# Reworking a helical minibinder against pyridoxamine 5'-phosphate oxidase

The target is pyridoxamine 5'-phosphate oxidase from Actinomycetes.

Target sequence: MTRRPGPRVLSEEALSELLGARHFSVLATGRRSGHPHLTTMVHSWDPEARIVRFFTTAGRVKVRHLRRDPRAAVHVQGGDVWTFAVAEGEAEVSEITTVPGDAIGLEVLAMLPESMRPADERAFLEQLVDERRVVIRLRVDRMYGTALDVDG

Starting binder sequence: SIRKILLEAAKINDASEFLEKVKKAAKEHGSELSKLQRANLKKWIKRLEKAAKAAEKGENPEPFSADAVKEEFQLFLAIHIGFEDLFDSFSDSD

Backbone model:
């Protein structure tokens, strides 16, 4: 116990677990200038498909960025300042949901944690249409992240 | 407005005080929310009331810590009250 702890590379499994354990993340998209645009997002992680999903309104700046340049990354903070995961890849943006119960609206409903299921699913789907919602699907090509090696 | 009250409630550290503030906001200002938002908020309050009663009896209190409740409430606000709109601008000259 005489050496100070150093960073340890997290395994793919640990990275996936961290992505799935958190609901808030930072999404990085590319501005036309080349500067990154960073925003707090609610995300959903599908570990089998390796897709990070978000839903937002079609008029958001991040949607415009991704339609031009699909490269994106997602950062998730772990339980302490030294622990994080990043998922990077290419994102696609869905069509706007236009009919309650269409595939896009059902995709949003399926992303929600059990504790967040709406009281009235039909009304929720109608609200998504009224809000002109889209799904962002980040297909993950690479993950990385570290934690402090304090071996408990 | 109810949106401001709910955001202020999310800062309360005492779980009992937090729940009381949210319930009062729903009762006194619920008409400011859509029918769906009110229904979702009512469902969430009922869940917390059950968790609080269980914690008082020492049965299964684990999800009713101040930190866990705050994070879950923030998620509820983002998903069902539309507060994800506060994360980013609608338009921006790029």
């Amino acid at each position: 116990m005489t050496r100070r702890p150093g960073p340890r590379v997290l395994s793919e499994e640990a990275l996936s677990e961290l992505l799935g354990a958190r609901h808030f993340s930072v999404l990085a998209t590319g501005r036309r200038s080349g500067h990154p645009h960073l925003t707090t997002m609610v995300h959903s992680w599908d570990p089998e498909a390796r897709i990070v999903r978000f839903f937002t309104t079609a008029g958001r700046v991040k949607v415009r960025h991704l339609r031009r340049d699909p490269r994106a990354a997602v950062h998730v903070q772990g339980g302490d300042v030294w622990t994080f995961a990043v998922a990077e890849g290419e994102a696609e943006v869905s069509e706007i949901t236009t009919v309650p119960g269409d595939a896009i609206g059902l995709e949003v409903l399926a992303m929600l944690p059990e504790s967040m299921r709406p009281a009235d699913e039909r009304a929720f789907l109608e609200q998504l249409v009224d809000e002109r919602r889209v799904v962002i699907r980040l297909r993950v090509d690479r993950m990385y992240g570290t934690a402090l090696d304090v071996d408990g | 407005s109810i949106r401001k009250i709910l955001l202020e409630a999310a800062k309360i550290n005492d779980a009992s005080e937090f729940l009381e503030k949210v319930k009062k906001a729903a009762k006194e200002h619920g008409s400011e929310l859509s029918k769906l938002q009110r229904a979702n908020l009512k469902k969430w309050i009922k869940r917390l009331e059950k968790a609080a009663k269980a914690a008082e009896k020492g049965e299964n209190p684990e999800p009713f810590s101040a930190d866990a409740v705050k994070e879950e409430f923030q998620l509820f606000l983002a998903i069902h009250i539309g507060f994800e709109d506060l994360f980013d601008s609608f338009s921006d000259s790029d």

Every structure and every binding effect described here was computed; nothing was measured.

## E71P/F87L/F90Y/D94S

This quadruple mutant changed one residue on helix 4 and three in the C-terminal loop. It was predicted to diminish binding severely, so the starting design remained the running best. In that design, Asp94 made salt bridges with the target's Arg31 and Arg68 and packed against Arg31 and Arg32, while Phe87 packed on the target's Phe24 and Thr40. Glu71 and Phe90 made only slight contact. The model could not place the mutant reliably on the target, so no new contacts can be read. Proline tends to disrupt a helix, which may have contributed at position 71, but the four mutations cannot be separated.

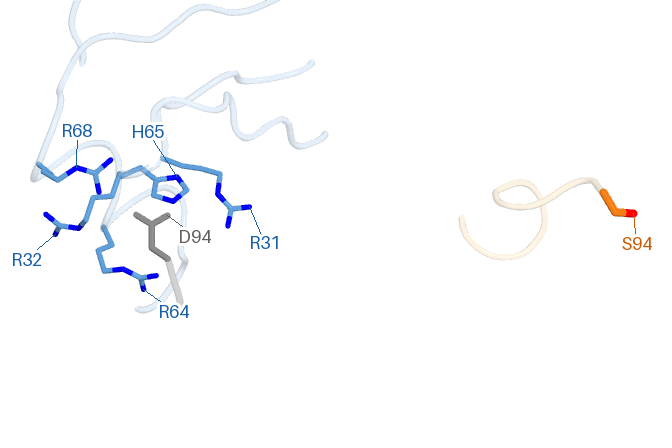
Binder mutation D94S, with the old side chain in gray, the new one in orange and the target's Arg31, Arg32, Arg64, His65 and Arg68 in blue; the mutant is laid onto the earlier design's pose. These views use one predicted model apiece and draw its polar contacts as dashes; the text follows the consensus of the predictions, so the two can differ.

## Q74L

Position 74 lies on helix 4, facing the target's Phe24. Replacing its polar glutamine with leucine was predicted to leave binding about unchanged, and the starting design stayed the running best. Gln74 had packed on Phe24, and Leu74 did the same. Elsewhere, Asp94 lost its salt bridge with the target's Arg31 while Asp88 gained packing on Arg60. Leucine is more hydrophobic than glutamine, but that probably counted for little here because the contact with Phe24 was already in place.

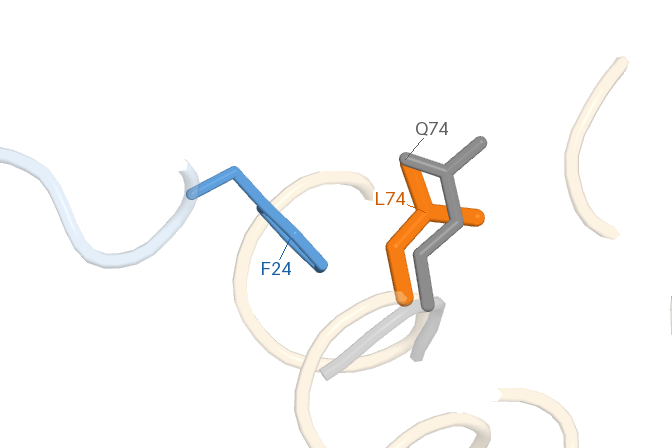
Binder mutation Q74L beside the target's Phe24.

## E72D

Residue 72 is also on helix 4, near the target's Ser115 and Met116. Shortening its acidic side chain by one carbon was predicted to boost binding, and this mutant became the running best. Glu72 had hydrogen-bonded to Ser115 and packed on Met116; Asp72 lost the hydrogen bond and only grazed Met116. The binder's His80 also lost its packing on Met116, while Asp94 gained a hydrogen bond to the target's His65. On balance, the local contacts became fewer, so they do not explain the predicted gain.

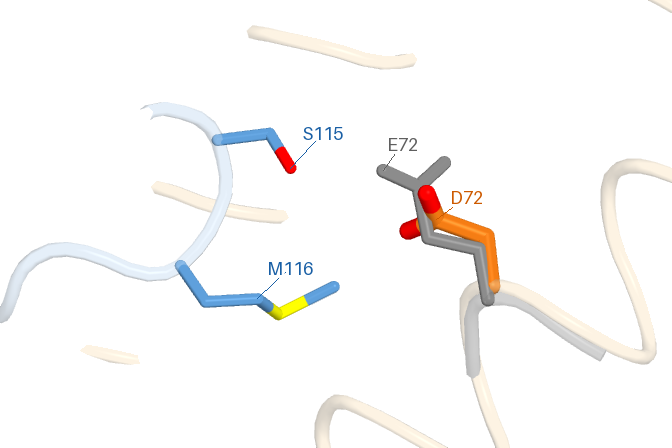
Binder mutation E72D near the target's Ser115 and Met116.

## K43L/D72P/F90T/D92N

These mutations fell on helix 3, helix 4 and, for the last two, the C-terminal loop. Together they were predicted to diminish binding, so the E72D design was kept. Lys43 had used its side chain to hydrogen-bond to the backbone of the target's Arg117; Leu43 kept the packing on Ala119 but lost that bond, as expected of a side chain that cannot hydrogen-bond. Pro72 touched Met116 as lightly as Asp72 had. Thr90 lost most of Phe90's packing on Arg60, and Asn92 lost Asp92's salt bridge with Arg31 along with its other contacts. Which loss mattered most is unknown.

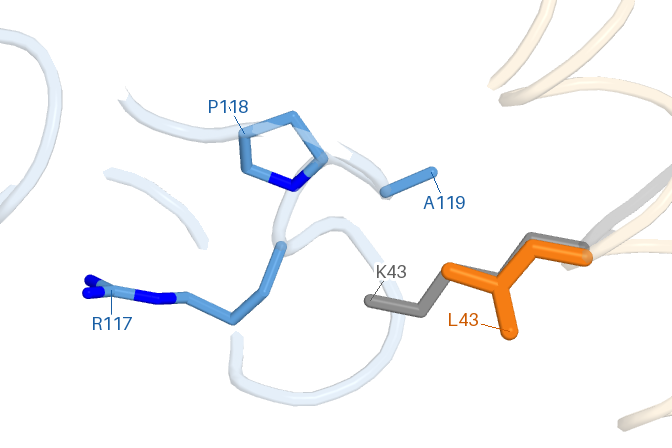
Binder mutation K43L near the target's Arg117, Pro118 and Ala119.

## D72L/F76M/F83Y/F90Y

Here two helix 4 residues and two loop residues changed at once. The combination was predicted to diminish binding severely, leaving the E72D design as the running best. Before the change, Phe76 packed on the target's Met116 and Phe90 on its Arg60, Asp72 made slight contact with Met116, and Phe83 had no lasting contact. The model found no dependable placement for the mutant, so there is no new interface to compare. The old contacts do not show which mutation was responsible.

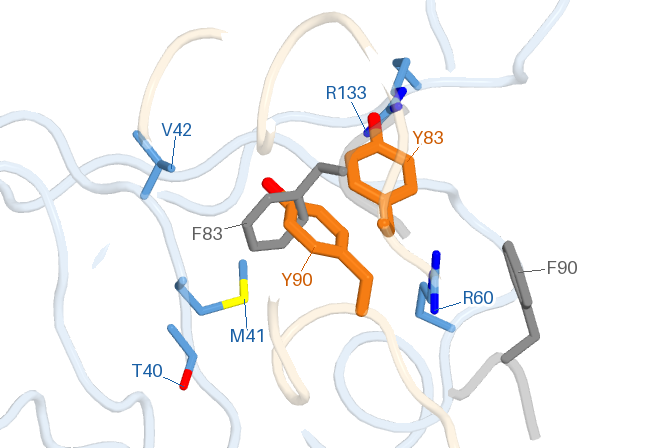
Binder mutations F90Y and F83Y, laid onto the earlier design's pose, with the target's Thr40, Met41, Val42, Arg60 and Arg133.

## A39E/K43E/F76Y/E84K

Two helix 3 residues, one on helix 4 and one in the following loop were altered, with charge changing at three of the four positions. This mutant was predicted to diminish binding severely, and the E72D design carried on. Glu39 came close to the target's Asp120, which has the same charge. Glu43 lost Lys43's hydrogen bond to the backbone of Arg117 and most of its packing on Ala119. Tyr76 still packed on Met116. Glu84 had formed salt bridges with Arg60 and Arg133, both lost with Lys84. Putting negative charge near Asp120 and positive charge near arginines probably hurt, though the individual effects were not isolated.

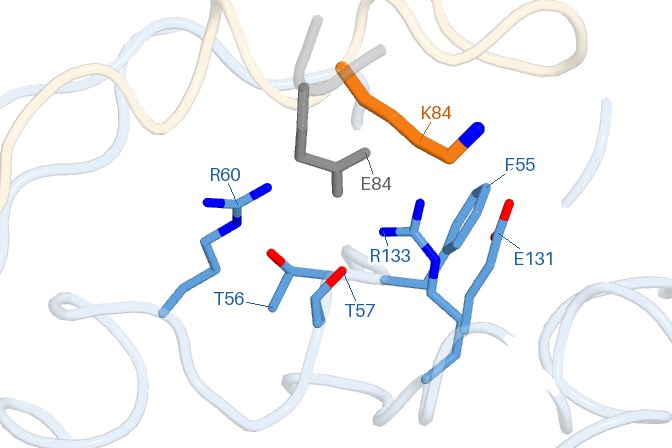
Binder mutation E84K among the target's Phe55, Thr56, Thr57, Arg60, Glu131 and Arg133.

## F83Q

Position 83 sits in the loop just after helix 4. Exchanging its large aromatic side chain for a polar glutamine was predicted to make little difference to binding, and the E72D design remained the running best. Neither Phe83 nor Gln83 kept a lasting contact with the target. That lack of contact is the likely reason the change was tolerated.

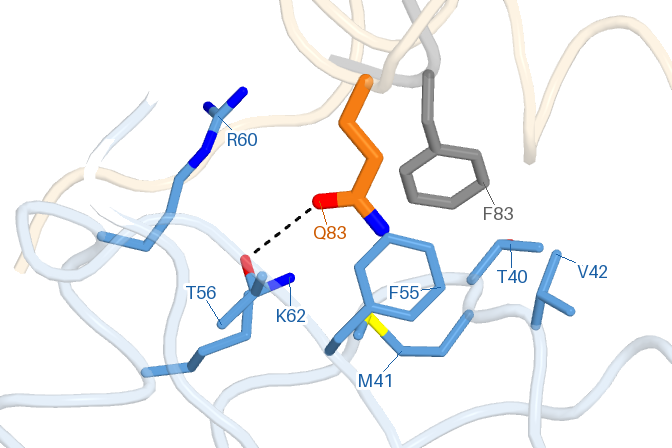
Binder mutation F83Q, with the target's Thr40, Met41, Val42, Phe55, Thr56, Arg60 and Lys62 nearby.

## L75N

Leu75, on helix 4, packed against the target's His23, Phe24, Val42 and Met116. Its replacement by asparagine was predicted to diminish binding severely, so the running best did not change. Asn75 kept contact with His23 and Met116 but lost Phe24 and Val42. Nearby, Ala78 also lost its packing on Phe24, and Asp92 its packing on Val61. A polar side chain is probably a poor match for this largely hydrophobic pocket, and here no other mutation clouds the comparison.

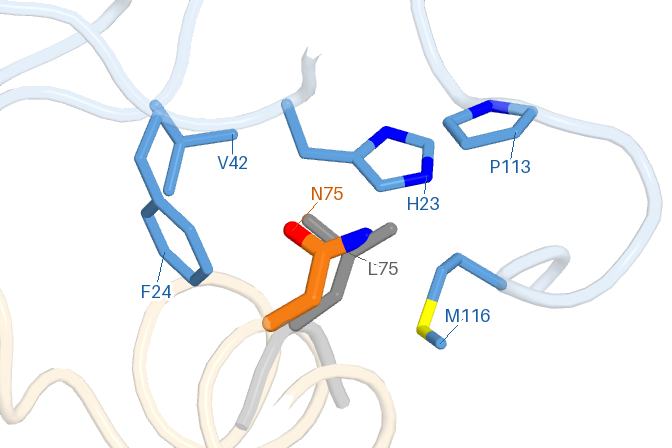
Binder mutation L75N near the target's His23, Phe24, Val42, Pro113 and Met116.

## L36N/A78F/F87L/S93D

These four mutations covered helix 3, helix 4 and two loop positions. Together they were predicted to boost binding, and the combined design replaced the E72D design as the running best. Asn36 kept Leu36's packing on the target's Ala123 and added a hydrogen bond to Gln127. Phe78 packed on Met41 and Val42, where Ala78 had reached Phe24. Leu87 packed on His37, whereas Phe87 had held no lasting contact, and Asp93 only brushed Arg31 and Arg32. Glu84 also gained a hydrogen bond to Thr56, while Asp88 lost its salt bridge with Lys62. The larger hydrophobic surface of Phe78 may have helped, but the gain belongs to the set.

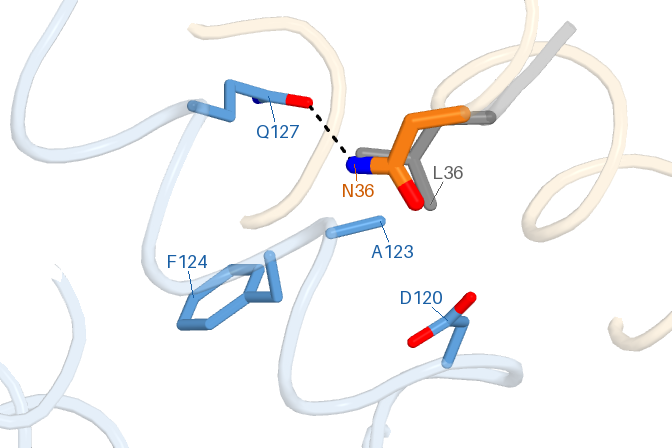
Binder mutation L36N near the target's Asp120, Ala123, Phe124 and Gln127.

## N40V

Asn40 lies on helix 3, where it packed on the target's Pro118 and its side chain hydrogen-bonded to the backbone of Ala119. Changing it to valine was predicted to diminish binding severely, so the running best stood. Val40 still packed on Pro118 but lost the hydrogen bond. Lys43 and Arg47 also lost packing, on Ala119 and Ser115 respectively, despite new contacts from Ser34 and Lys35 with Gln127, Asp120 and Ala123. The likeliest reason is that valine's side chain cannot hydrogen-bond.

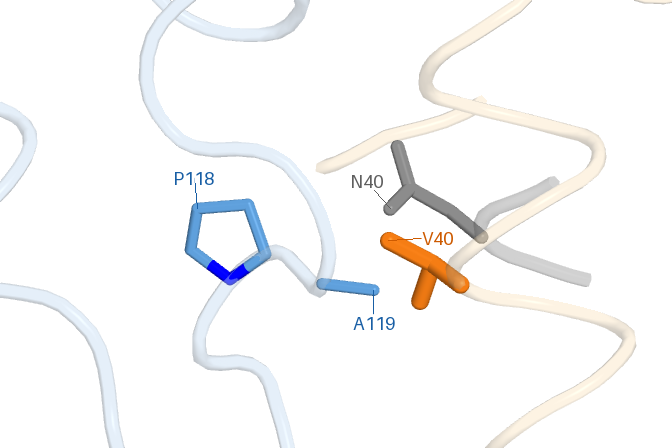
Binder mutation N40V near the target's Pro118 and Ala119.

## Q74I

Position 74 on helix 4 was changed again, this time to the branched hydrophobic isoleucine. The mutation was predicted to have almost no effect on binding, and the running best was retained. Ile74 packed on the target's Phe24, just as Gln74 had. The preserved contact probably explains the similar result, and it suggests that this spot accepts side chains of differing polarity.

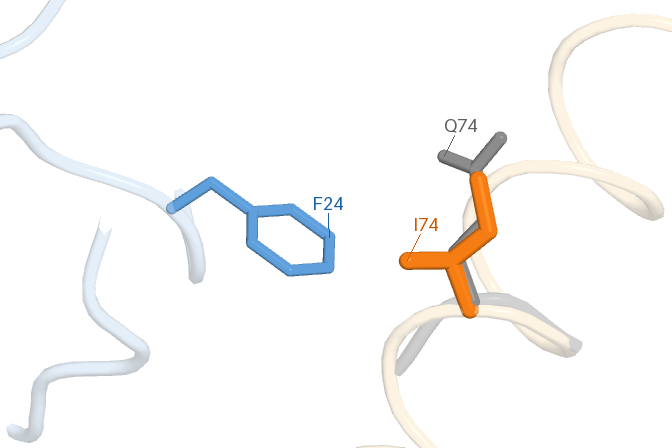
Binder mutation Q74I beside the target's Phe24.

## S16E/H80F/E84G/L87A

One mutation lay on helix 2, one on helix 4 and two in the loop beyond it. The set was predicted to diminish binding, so the running best was unchanged. Residue 16 had no lasting target contact before or after. Phe80 kept His80's packing on Met116, Pro118 and Phe124, and its backbone bond to Gln127, but lost the side-chain hydrogen bond to the backbone of Met116. Gly84 lost the hydrogen bond to Thr56 and the salt bridges with Arg60 and Arg133, while Ala87 lost the packing on His37. Shorter or nonpolar side chains probably cost several contacts at once, with no way to rank them.

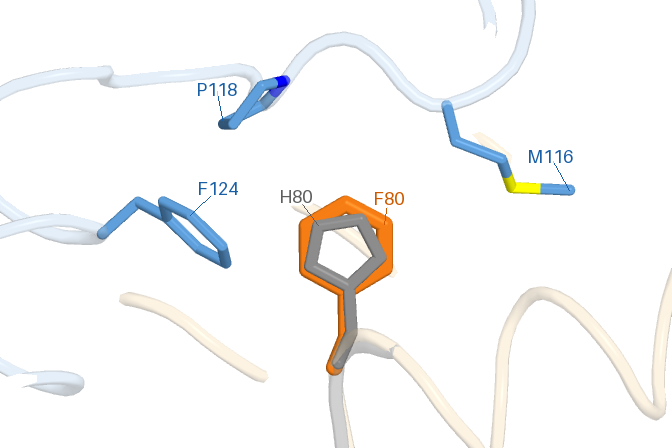
Binder mutation H80F near the target's Met116, Pro118 and Phe124.

## A39K/E71N/L75F/D92N

This mutant altered one residue on helix 3, two on helix 4 and one in the C-terminal loop. It was predicted to diminish binding, and the running best stayed in place. Lys39 formed a salt bridge with the target's Asp120, and Asn71 kept Glu71's packing on Phe24. Phe75 packed on His23, Val42, Met116 and Pro113 but lost Leu75's contact with Phe24. Asn92 lost the salt bridge with Arg64. The bulkier Phe75 may have fitted less well, yet the other changes prevent a firm conclusion. The new Lys39 salt bridge did not rescue the set.

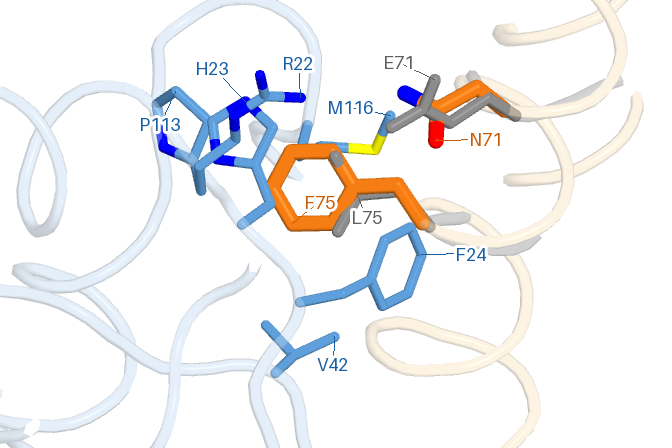
Binder mutations L75F and E71N near the target's Arg22, His23, Phe24, Val42, Pro113 and Met116.

## N36F/Q37E/Q74L/F78Y

Two helix 3 residues and two helix 4 residues changed here. Binding was predicted to diminish severely, so the design was not carried forward. Phe36 still packed on the target's Ala123 but lost Asn36's hydrogen bond to Gln127, which its side chain cannot make. Glu37 lost a slight contact with Gln127. Leu74 kept its packing on Phe24, and Tyr78 kept Met41 and Val42 while adding a hydrogen bond to the backbone of Val42. Leu87 also lost its packing on His37. The set does not reveal which mutation did the damage.

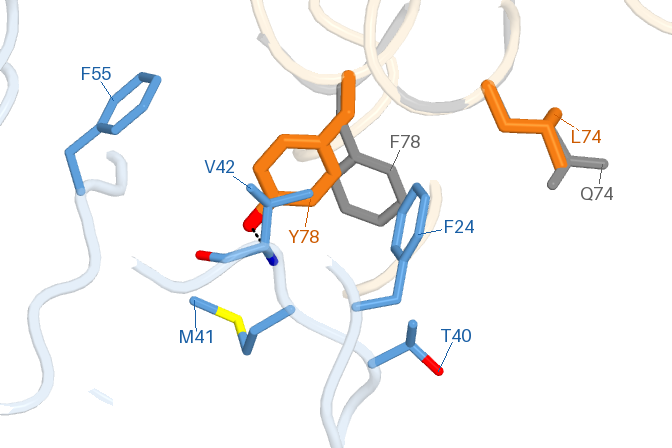
Binder mutations F78Y and Q74L near the target's Phe24, Thr40, Met41, Val42 and Phe55.

## P63K/I81F/E84G/D93S

These mutations were spread over loop positions 63, 84 and 93 and helix 4 position 81. Their combined effect was predicted to be close to neutral, and the running best was kept. Positions 63 and 81 had no lasting target contact with either side chain, and Ser93 lost only Asp93's slight touch on Arg31 and Arg32. Gly84 gave up the contacts with Thr56, Arg60 and Arg133. Meanwhile, the binder's Asp85 gained a salt bridge with Arg133 and a hydrogen bond to Thr57. Asp85 may have partly made up for the missing charge of Glu84.

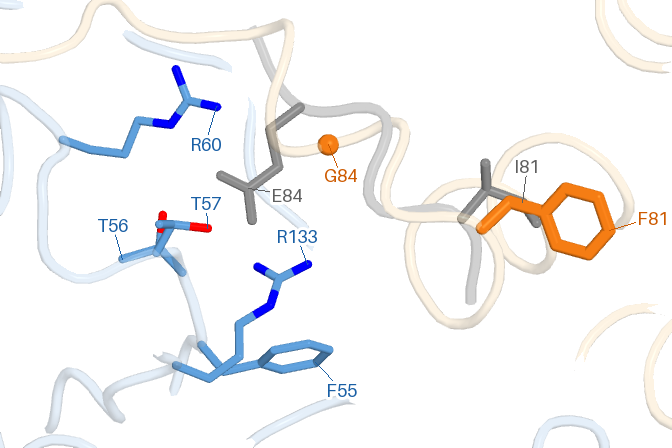
Binder mutations E84G and I81F near the target's Phe55, Thr56, Thr57, Arg60 and Arg133.

## D92S

Asp92, in the C-terminal loop, held a salt bridge with the target's Arg64. Changing it to serine was predicted to leave binding much the same, and the running best was again retained. Ser92 made only light contact with Arg31, Arg32, Arg64 and His65. Uncharged serine cannot form the salt bridge, so that interaction probably contributes little by itself in this design.

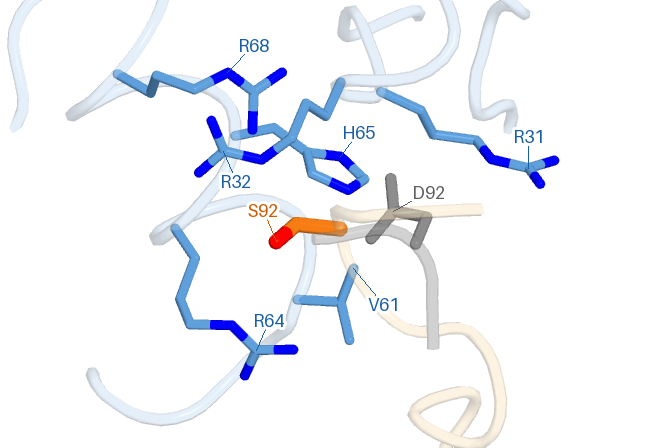
Binder mutation D92S near the target's Arg31, Arg32, Val61, Arg64, His65 and Arg68.

## N36Y/E71D/I79V/L86F

The final mutant changed one residue on helix 3, two on helix 4 and one in the loop. It was predicted to diminish binding severely, so the running best held. Tyr36 packed on the target's Pro118, Ala123, Phe124 and Gln127 but lost Asn36's hydrogen bond to Gln127. Asp71 barely reached Phe24, Val79 kept its packing on Leu112 and Met116, and Phe86 touched Arg60 as lightly as Leu86 had. Leu75 lost Phe24, and Arg47 lost its hydrogen bond to the backbone of Ser115. More packing at position 36 did not offset the rest, and the cause remains unresolved.

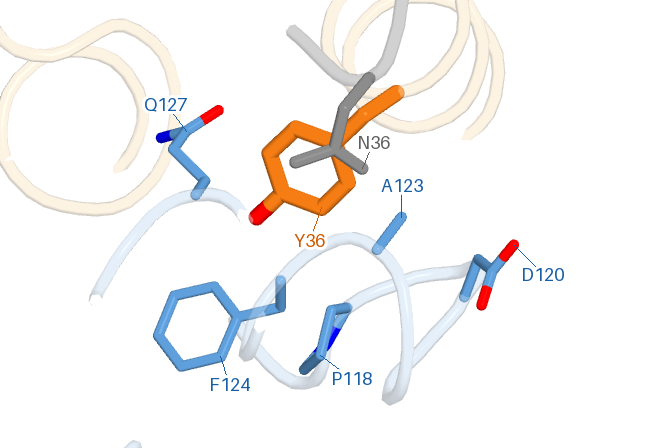
Binder mutation N36Y near the target's Pro118, Asp120, Ala123, Phe124 and Gln127.

## The final design

The overall best was the design carrying E72D/L36N/A78F/F87L/S93D, predicted to bind far more strongly than the starting design.

Final binder sequence: SIRKILLEAAKINDASEFLEKVKKAAKEHGSELSKNQRANLKKWIKRLEKAAKAAEKGENPEPFSADAVKEDFQLFLFIHIGFEDLLDSFSDDD

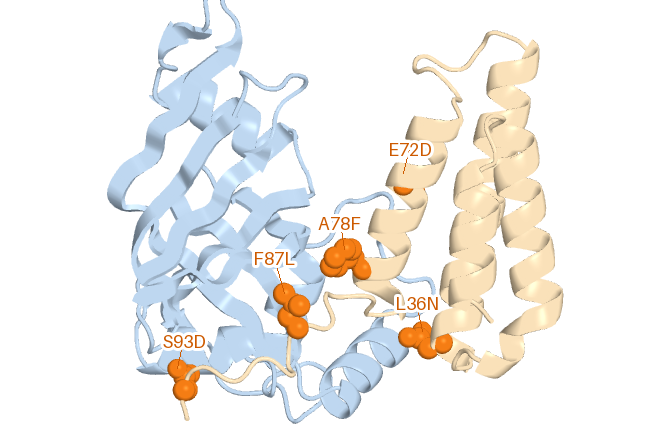
The whole final complex, with the target in pale blue, the binder in pale orange and the side chains that differ from the start shown as orange spheres.

## What this target wants from a binder

The clearest predicted requirements are on helices 3 and 4. At position 75, the predictions favor leucine against the target's His23, Phe24, Val42 and Met116. Asparagine was predicted to be much worse on its own, and phenylalanine appeared only in a weaker set. At position 40, they favor asparagine, which packs on Pro118 and hydrogen-bonds to the backbone of Ala119; valine alone was predicted to cost much of the binding. At position 72, aspartate was favored over glutamate, for reasons the contacts do not show.

Other preferences are less certain because the mutations came in groups. Asn36, Phe78 and Leu87 arrived in a favorable set, and the sets that replaced them were predicted to do no better. Keeping Lys43 and His80 is a cautious choice, since each hydrogen-bonds to the target's backbone and their replacements appeared only in weaker sets. Near Arg60 and Arg133, acidic side chains suit the target's charge, and lysine at position 84 is best avoided. Glycine there was tolerated in one set but not in another.

The predictions leave more freedom at position 74, where glutamine, leucine and isoleucine all pack on Phe24, and at position 83, which makes no lasting contact. Serine was also tolerated at position 92. Overall, the predictions favor a hydrophobic side chain at position 75, a hydrogen-bonding one at position 40, and acidic groups facing the arginines, while advising against a polar residue in the Leu75 pocket or negative charge beside Asp120.